The starting design was an 80-residue minibinder that laid a four-stranded sheet against the sugar fermentation stimulation protein homolog of Picrophilus torridus.

Target sequence: MSPFIKRGHGFMVLSFENLIDAVIVSRINRFVVKCMVNNEEVYAHLHDPGRLNEIIYPGNKIKLRKTDGKKYNYSVTFGHDGFNYTLNDARFHSMIASQFLRLGFKKEYKYMDSRIDFLLDEYLIEVKSCTLVNSKKAMFPDAVTRRGTHHLNVLLNSIQDGYRPYIMFLIFNERAECFTPNKCRDPEFSGTFYRAVKNGVSSKFLVFYIRENSIYFDKEISMCVD

Starting binder sequence: MPKLHEFNLGNGRKLFVLLRREEDGRAMYYLLVSPEGMEASERARSKEEIRKVFERLKELFRDHPEKRDFLERKIEKLLS

Here is the predicted structure of the unmutated complex.
Amino acid sequence: MSPFIKRGHGFMVLSFENLIDAVIVSRINRFVVKCMVNNEEVYAHLHDPGRLNEIIYPGNKIKLRKTDGKKYNYSVTFGHDGFNYTLNDARFHSMIASQFLRLGFKKEYKYMDSRIDFLLDEYLIEVKSCTLVNSKKAMFPDAVTRRGTHHLNVLLNSIQDGYRPYIMFLIFNERAECFTPNKCRDPEFSGTFYRAVKNGVSSKFLVFYIRENSIYFDKEISMCVD
Amino acid sequence: MPKLHEFNLGNGRKLFVLLRREEDGRAMYYLLVSPEGMEASERARSKEEIRKVFERLKELFRDHPEKRDFLERKIEKLLS
């Protein structure tokens, strides 16, 4: 029995309250962005490990979430990539992915020396997110990811222990029509990904779109055909 | 409407709670972020499971009774 449940196009996954339009002034460091809100400079936390060069640059549009009413405590929630908004807060990935799984999963399952996002029956499910789309191709990663490559090897090795591994991509960019690993940015991840899939790691690709304050499920897609 | 509620609990702790109605009932999720890491629940779908989750979460609100009461009211509305 598949670990996944089906949702139709337009299923509302998550709705945020109190989103605020802002414009990026500069990236202060890996975790902090300086922004303009109504002619005032504010600082926002960035909760996404990616480089996000297509989103986090001076002058770009973003949406912030003001937390708990504090004047100087904001989080980056959505960022515009020049075409559409994307989700840029990684803390919600597990909560979103779980809405597409059957009941009875365990979270943060310890397997070997790793924590896999979900265990459901014999299925091990690792979740990755993707916001980068070029020419309708969703591409992962946007920077070298040794951790992502390691997870693929753990998933591949799990087959001999009787597990059925999945790598599940949440693609928060509505322009995506297919998925391909980003060979130019991370050739090791790309090679490992194709080897893992060839040898029995299953893949799942879900596309989401953003309107105003909400994230909606769009569709499931496949890998790009060469 | 699957509204996400966000609670700043101090000492680097933040709690997110997602409450929604589904075709076959209702659901509750939480995500707790702390200096030690992230803890997330599985999706709770029965009245009993949702109440058990809330009883565990009450401990997090020791210094924030107004936030606890707010969440309790939202949960009661979901379960009604």
């Amino acid at each position: 029995m598949s670990p996944f449940i089906k949702r139709g196009h337009g299923f509302m996954v998550l709705s945020f309250e109190n989103l605020i339009d802002a414009v990026i002034v500069s990236r202060i460091n890996r975790f902090v962005v300086k922004c303009m809100v109504n002619n005032e400079e504010v600082y926002a936390h960035l909760h996404d490990p990616g480089r996000l060069n297509e989103i986090i640059y001076p002058g770009n549009k973003i949406k912030l979430r003001k937390t708990d009413g504090k004047k100087y405590n904001y989080s980056v929630t959505f960022g515009h990539d020049g075409f559409n908004y994307t989700l840029n807060d990684a803390r919600f990935h597990s909560m979103i992915a779980s809405q597409f799984l059957r009941l009875g999963f365990k979270k943060e399952y310890k397997y070997m020396d790793s924590r896999i996002d979900f265990l459901l029956d014999e299925y091990l499910i690792e979740v990755k997110s993707c916001t980068l789309v070029n020419s309708k191709k969703a591409m992962f990663p946007d920077a070298v990811t040794r951790r992502g490559t390691h997870h693929l090897n753990v998933l591949l090795n799990s087959i001999q222990d009787g597990y059925r591994p999945y790598i599940m991509f949440l693609i928060f960019n509505e322009r995506a029509e297919c998925f391909t690993p980003n060979k130019c940015r991370d050739p090791e991840f790309s090679g490992t990904f194709y080897r893992a899939v060839k040898n029995g790691v299953s893949s799942k690709f879900l596309v989401f779109y953003i309107r105003e304050n909400s994230i909606y499920f769009d569709k499931e897609i496949s890998m790009c055909v060469d | 409407m699957p509204k996400l509620h966000e609670f700043n609990l101090g000492n680097g702790r933040k709690l997110f709670v997602l409450l929604r109605r589904e075709e076959d009932g209702r659901a509750m999720y939480y995500l707790l972020v702390s200096p030690e890491g992230m803890e997330a629940s599985e999706r709770a779908r029965s009245k009993e499971e949702i109440r058990k989750v809330f009883e565990r979460l009450k401990e997090l609100f020791r210094d924030h009774p107004e936030k606890r009461d707010f969440l309790e009211r939202k949960i009661e509305k979901l379960l009604s």

All structures and outcomes described here were computed, and none was measured in the laboratory.

At one edge of the sheet, binder Pro2 and Leu4 paired backbone to backbone with target Ser15. In the middle, binder Leu4, Phe16 and Leu18 covered a largely nonpolar patch around target Leu14, Phe92 and Met95, while the fourth strand reached target Phe105 and Lys107. Salt bridges lined the rim. Each mutant was built from, and compared with, the best design so far, called the parent.

## Mutant 1: P2S

P2S replaced the binder proline just before the first strand, which rested on target Met12 and Val13 and hydrogen-bonded to the Ser15 backbone. In the model, the change appeared to leave the binder worse at binding the target. No reliable placement emerged, but the more flexible serine may have held this end less firmly in position for pairing. Pro2 was kept.

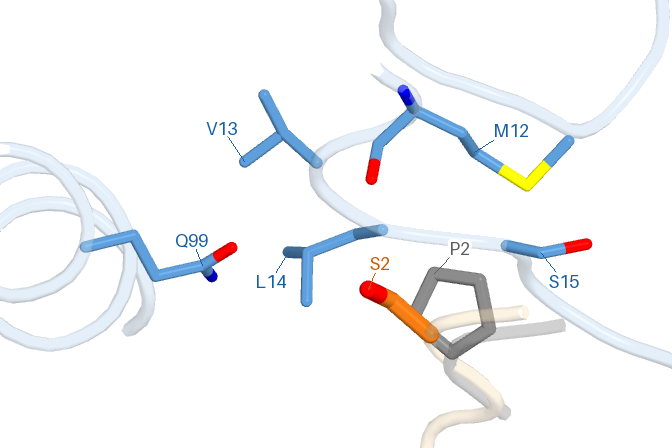
P2S near target Met12, Val13 and Ser15, with the old side chain in gray, the new one in orange and target residues in blue. In every panel, a dashed line is a polar contact in that particular model; only those that persist from model to model count as bonds in the text.

## Mutant 2: Y29Q and R43I

Y29Q changed a third-strand tyrosine that lay on target Met95. R43I changed a fourth-strand arginine that hydrogen-bonded to the backbone of target Leu101 and sat near the similarly charged target Arg7. Predicted affinity increased, and this mutant became the parent.

Binder Gln29 still touched target Met95 and hydrogen-bonded to its backbone, as well as to Ser98 and Gln99. Binder Ile43 settled on target Phe105. Its neighbours rearranged: Met38 moved from target Arg91 to Glu108, Ser41 took over from Ala40 at target Lys107, and Glu42 left target Phe105. New hydrogen bonds, nonpolar contact and less repulsion could all have helped, but neither change was tested alone.

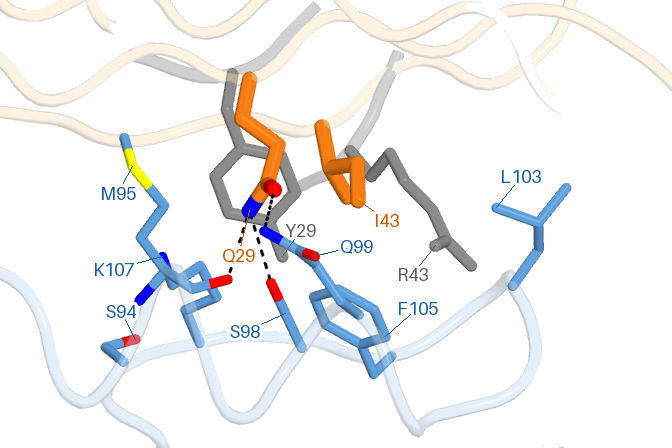
Y29Q and R43I with target Met95, Ser98, Gln99 and Phe105.

## Mutant 3: E6K

E6K reversed the charge of a first-strand glutamate that formed a salt bridge with target Arg65. Introducing it gave far looser predicted binding, so Glu6 stayed. The binder could not be placed with confidence, probably because an attraction to the arginine had become a repulsion.

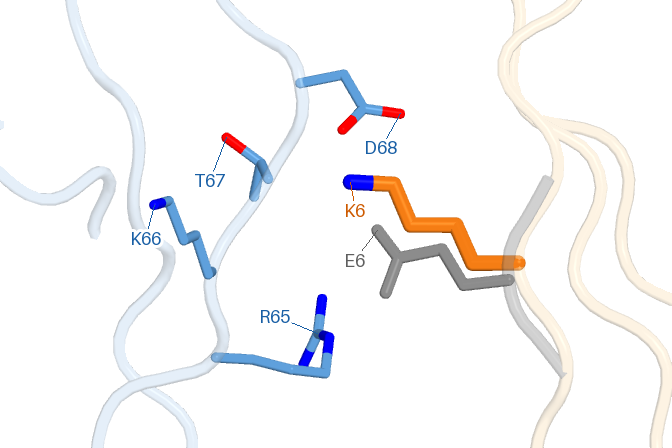
E6K beside target Arg65, Lys66, Thr67 and Asp68.

## Mutant 4: R20H

R20H altered a second-strand arginine that lay against target Phe11 and hydrogen-bonded to Gln99 and the backbone of Met12 and Val13. The mutant was predicted to bind less tightly than the parent and was set aside. Binder His20 touched only target Gln99. Histidine seemed too short to deliver hydrogen-bond donors to the backbone that arginine had reached.

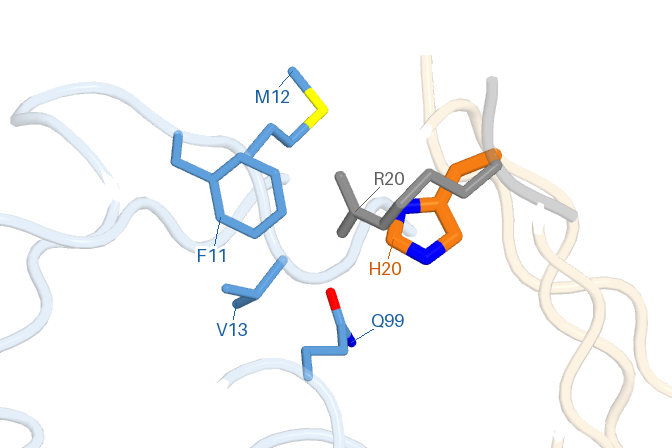
R20H with target Phe11, Met12, Val13 and Gln99.

## Mutant 5: P2I and E22W

P2I replaced the proline on target Met12 and Val13, and E22W replaced a loop glutamate salt-bridged to target Arg7. Carrying both, the binder formed a far weaker modelled interaction than the parent, and neither was kept.

Binder Ile2 preserved the proline's nonpolar contacts, yet positions 2 and 4 lost their backbone pairing with target Ser15. Binder Met1 also left target Met12, binder Arg20 lost its bond to target Val13, and Trp22 found no stable partner. The frayed strand edge was a plausible cause, although the missing salt bridge may have contributed.

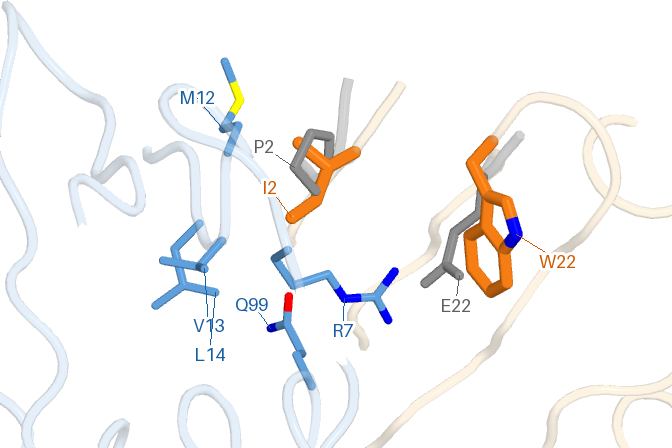
P2I and E22W with target Arg7, Met12 and Val13.

## Mutant 6: M1V

M1V shortened the binder's first residue, which leaned on target Met12 and Ser15. Afterwards, the complex showed essentially unchanged predicted binding, and the parent was retained. Val1 only grazed those target residues, suggesting that the terminal side chain contributed little.

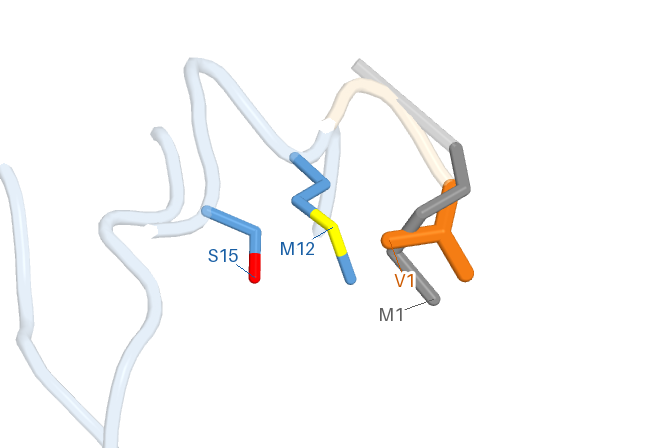
M1V next to target Met12 and Ser15.

## Mutant 7: P2E and K14R

P2E put a charge where proline met target Met12 and Val13, while K14R enlarged a second-strand lysine that just brushed target Thr67. In the model, the pair appeared to make the binder worse at binding, and both were dropped.

Binder Arg14 now rested on target Thr67, but Glu2 made no lasting contact. The binder shifted, separating its Lys3 from target Glu17 and its Leu18 from target Met95. Glutamate was probably a poor match for the proline's nonpolar neighbours, though the two changes could not be disentangled.

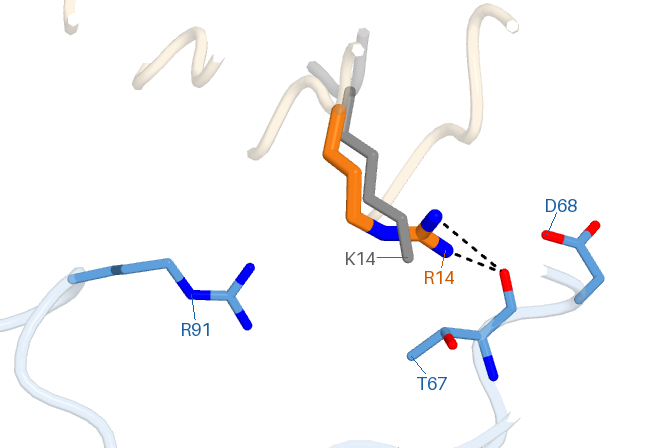
K14R with target Thr67, Asp68 and Arg91.

## Mutant 8: L4Y

L4Y enlarged a first-strand leucine that nestled among target Leu14, Phe16, Phe92 and Met95 while its backbone paired with Ser15. Computed affinity fell sharply relative to the parent, so Leu4 remained. No dependable complex was obtained. The pocket likely had little room for a rigid ring bearing a polar hydroxyl.

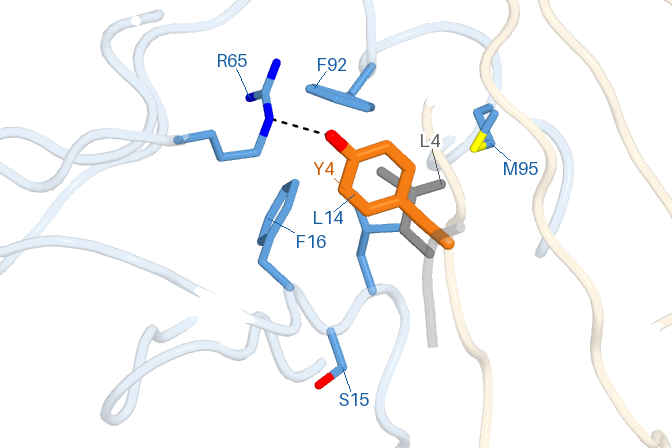
L4Y among target Leu14, Phe16, Phe92 and Met95.

## Mutant 9: N8H

N8H swapped a first-strand asparagine that touched and hydrogen-bonded to target Asp68. With histidine introduced, predicted binding held about steady, and the change was not carried forward. Binder His8 kept the contact without the hydrogen bond, and binder Leu4 slipped off target Leu14. The bond may have been worth little because water competes for polar groups at the rim.

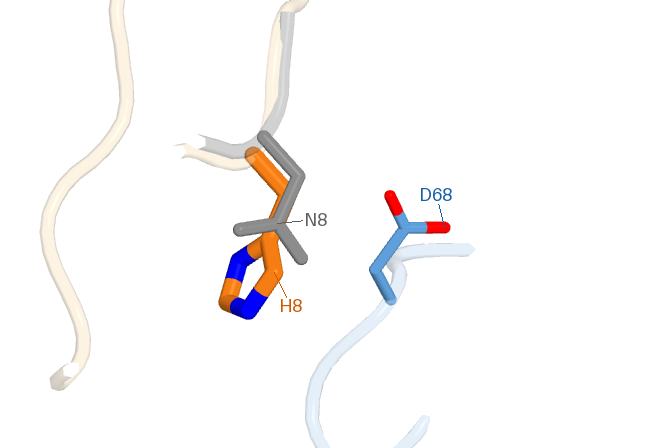
N8H beside target Asp68.

## Mutant 10: R20V

R20V removed the binder arginine that spanned target Phe11, Met12, Val13 and Gln99. This mutant was predicted to bind far less tightly than the parent and was discarded. Its position on the target was uncertain. Valine is shorter than histidine and its side chain cannot hydrogen-bond, so the steeper loss fitted a need for both reach and polarity.

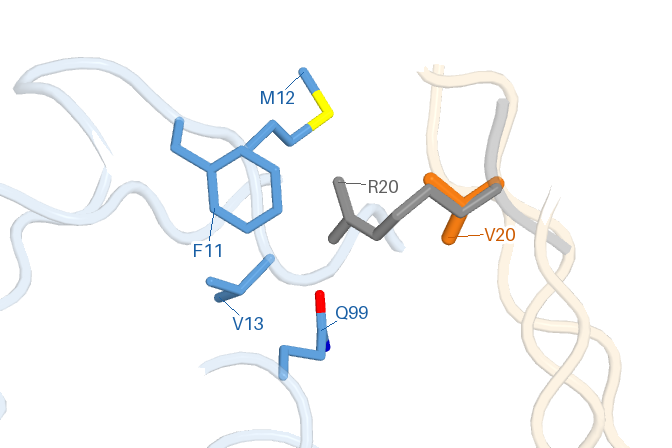
R20V with target Phe11, Met12, Val13 and Gln99.

## Mutant 11: F16I

F16I replaced the binder's second-strand phenylalanine, whose ring lay on Arg91 and Phe92 of a target helix. With isoleucine there, the computed interaction was much weaker than the parent's, and the ring was kept. The model gave no trustworthy arrangement. Being nonpolar was apparently not enough, perhaps because a branched side chain could not cover the same surface as a flat ring.

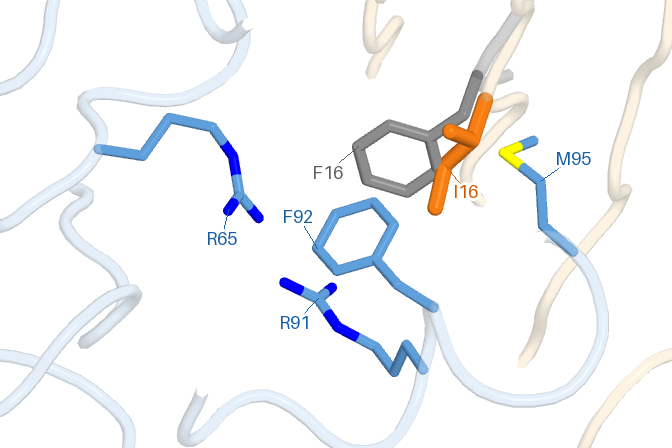
F16I near target Arg91, Phe92 and Met95.

## Mutant 12: V33F

V33F enlarged a third-strand valine that had no consistent contact with the target. Following this change, the complex showed improved predicted binding, and the mutant became the parent, with Y29Q and R43I still in place.

Binder Phe33 reached target Arg91, whose long side chain and planar tip offer a good surface for an aromatic ring. Nearby, binder Leu31 gained contact with target Met95, while binder Gln29 lost its bond to that residue's backbone. The added packing probably outweighed this loss.

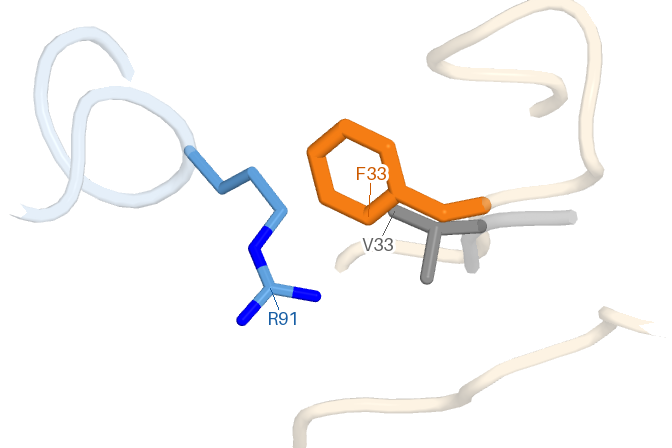
V33F beside target Arg91.

## Mutant 13: F16Q

F16Q put a polar amide in place of the binder ring on target Arg91 and Phe92. In the model, it left the binder far worse at binding than the new parent, and it was rejected. No clear placement was found. Like isoleucine, glutamine presumably could not reproduce the aromatic packing.

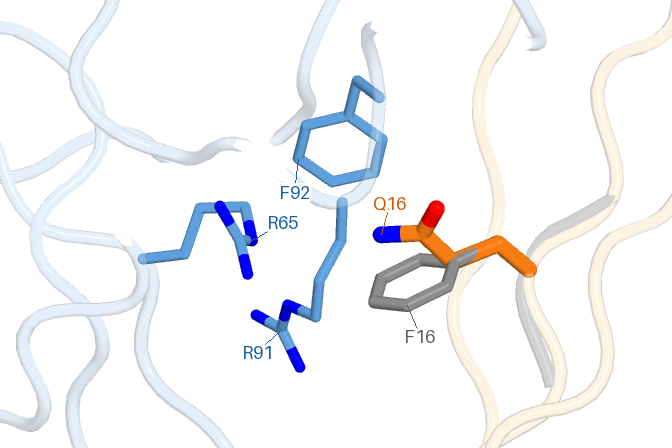
F16Q laid onto the parent's pose, with target Arg65, Arg91 and Phe92.

## Mutant 14: R45M

R45M neutralised a binder loop arginine that rested on target Leu103, close to the positive charge of target Arg7. Predicted affinity decreased steeply, so Arg45 stayed. The binder had no well-defined position, and the parent's contacts did not explain the result: methionine might have been expected to keep the packing and relieve the repulsion.

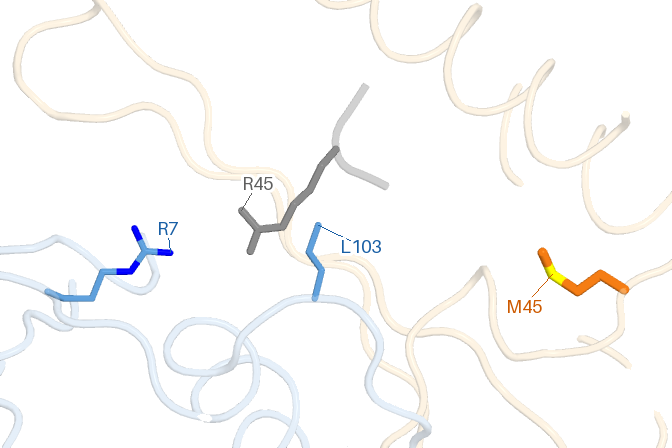
R45M laid onto the parent's pose, with target Arg7 and Leu103.

## Mutant 15: E6T

E6T placed a short, neutral side chain where binder Glu6 paired with target Arg65. Introducing it loosened predicted binding, and the parent stood. Thr6 scarcely reached the arginine. The loss was milder than with E6K on an earlier parent, consistent with removing an attraction costing less than reversing it.

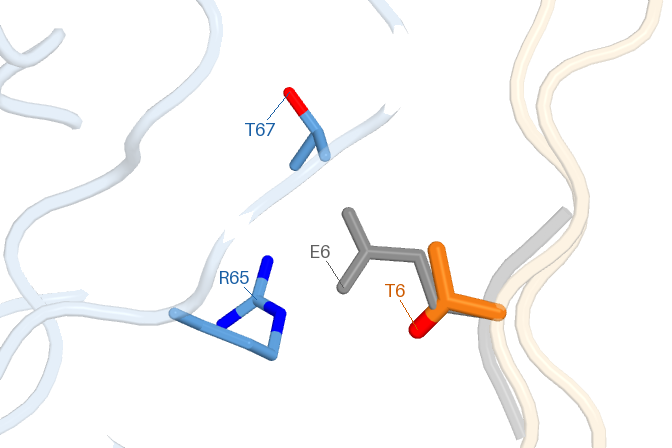
E6T with target Arg65 and Thr67.

## Mutant 16: L31Q

L31Q exchanged a third-strand leucine, in contact with target Phe92 and Met95, for a polar residue of similar size. The mutant was predicted to bind far more tightly than the parent and took its place.

Binder Gln31 stayed against target Met95 and hydrogen-bonded to the backbone of Arg91 and Met95, as well as to Ser94 and Lys107. An amide both donates and accepts hydrogen bonds, so it likely satisfied polar groups that leucine could not. The gain came even though binder Glu22 lost its salt bridge to target Arg7.

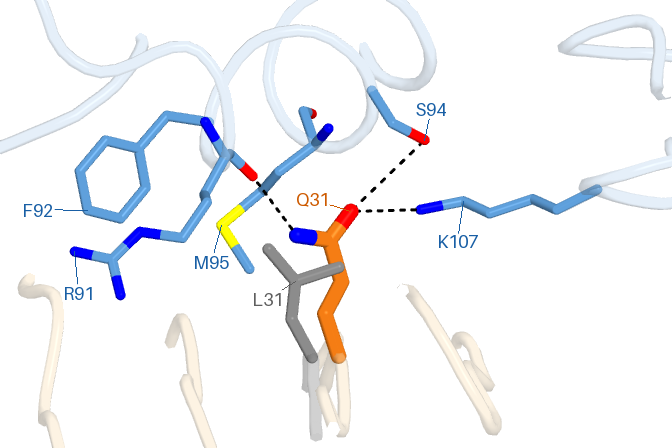
L31Q among target Arg91, Ser94, Met95 and Lys107.

## Mutant 17: F16D and R45M

F16D replaced the binder ring on target Arg91 and Phe92 with a small acid, and R45M again removed the arginine on target Leu103. Carrying both, the binder formed a far weaker predicted interaction than the parent, and neither was adopted. No reliable structure emerged. Aspartate probably forfeited the ring's packing, but R45M alone had been very costly, so the share due to F16D was unknown.

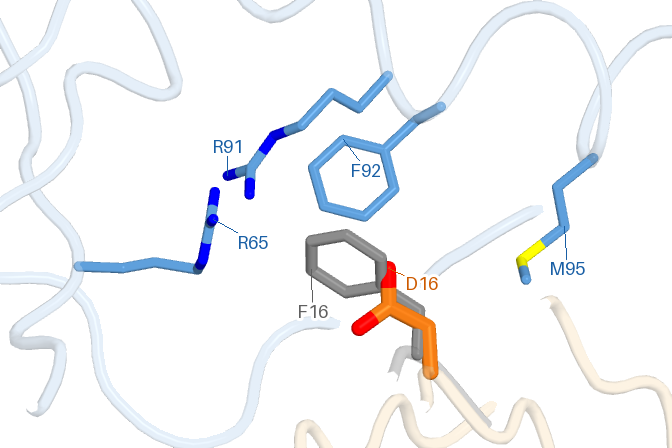
F16D near target Arg65, Arg91, Phe92 and Met95.

## The final design and what the target favored

The best design was mutant 16, which carried Y29Q, L31Q, V33F and R43I. It was predicted to bind far better than the start, and its interface was modelled with confidence.

Final binder sequence: MPKLHEFNLGNGRKLFVLLRREEDGRAMQYQLFSPEGMEASEIARSKEEIRKVFERLKELFRDHPEKRDFLERKIEKLLS

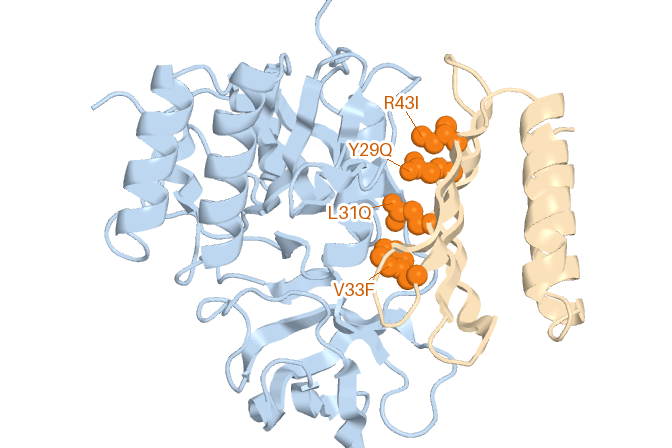
The whole final complex, with the target in pale blue, the binder in pale orange and side chains that differ from the start as orange spheres.

The predictions favored a closely fitted nonpolar core: leucine at binder position 4 in the pocket by target Phe92 and Met95, and aromatic rings at binder positions 16 and 33 against target Arg91. Beside this core they favored glutamine at position 31, hydrogen-bonding along the target helix. Binder Gln29 on the same helix and Ile43 on target Phe105 were favored as a pair.

Around the edge, the preferred binder residues were Pro2 beside the backbone pairing with target Ser15, an acidic Glu6 facing target Arg65, a long Arg20 reaching the target backbone, and Arg45 for reasons that stayed unclear. Positions 1 and 8 tolerated the changes tried. The predictions argued against a bulky ring at binder position 4, a neutral or positive residue at 6, a non-aromatic residue at 16, a shorter side chain at 20, and giving up Pro2 or Arg45.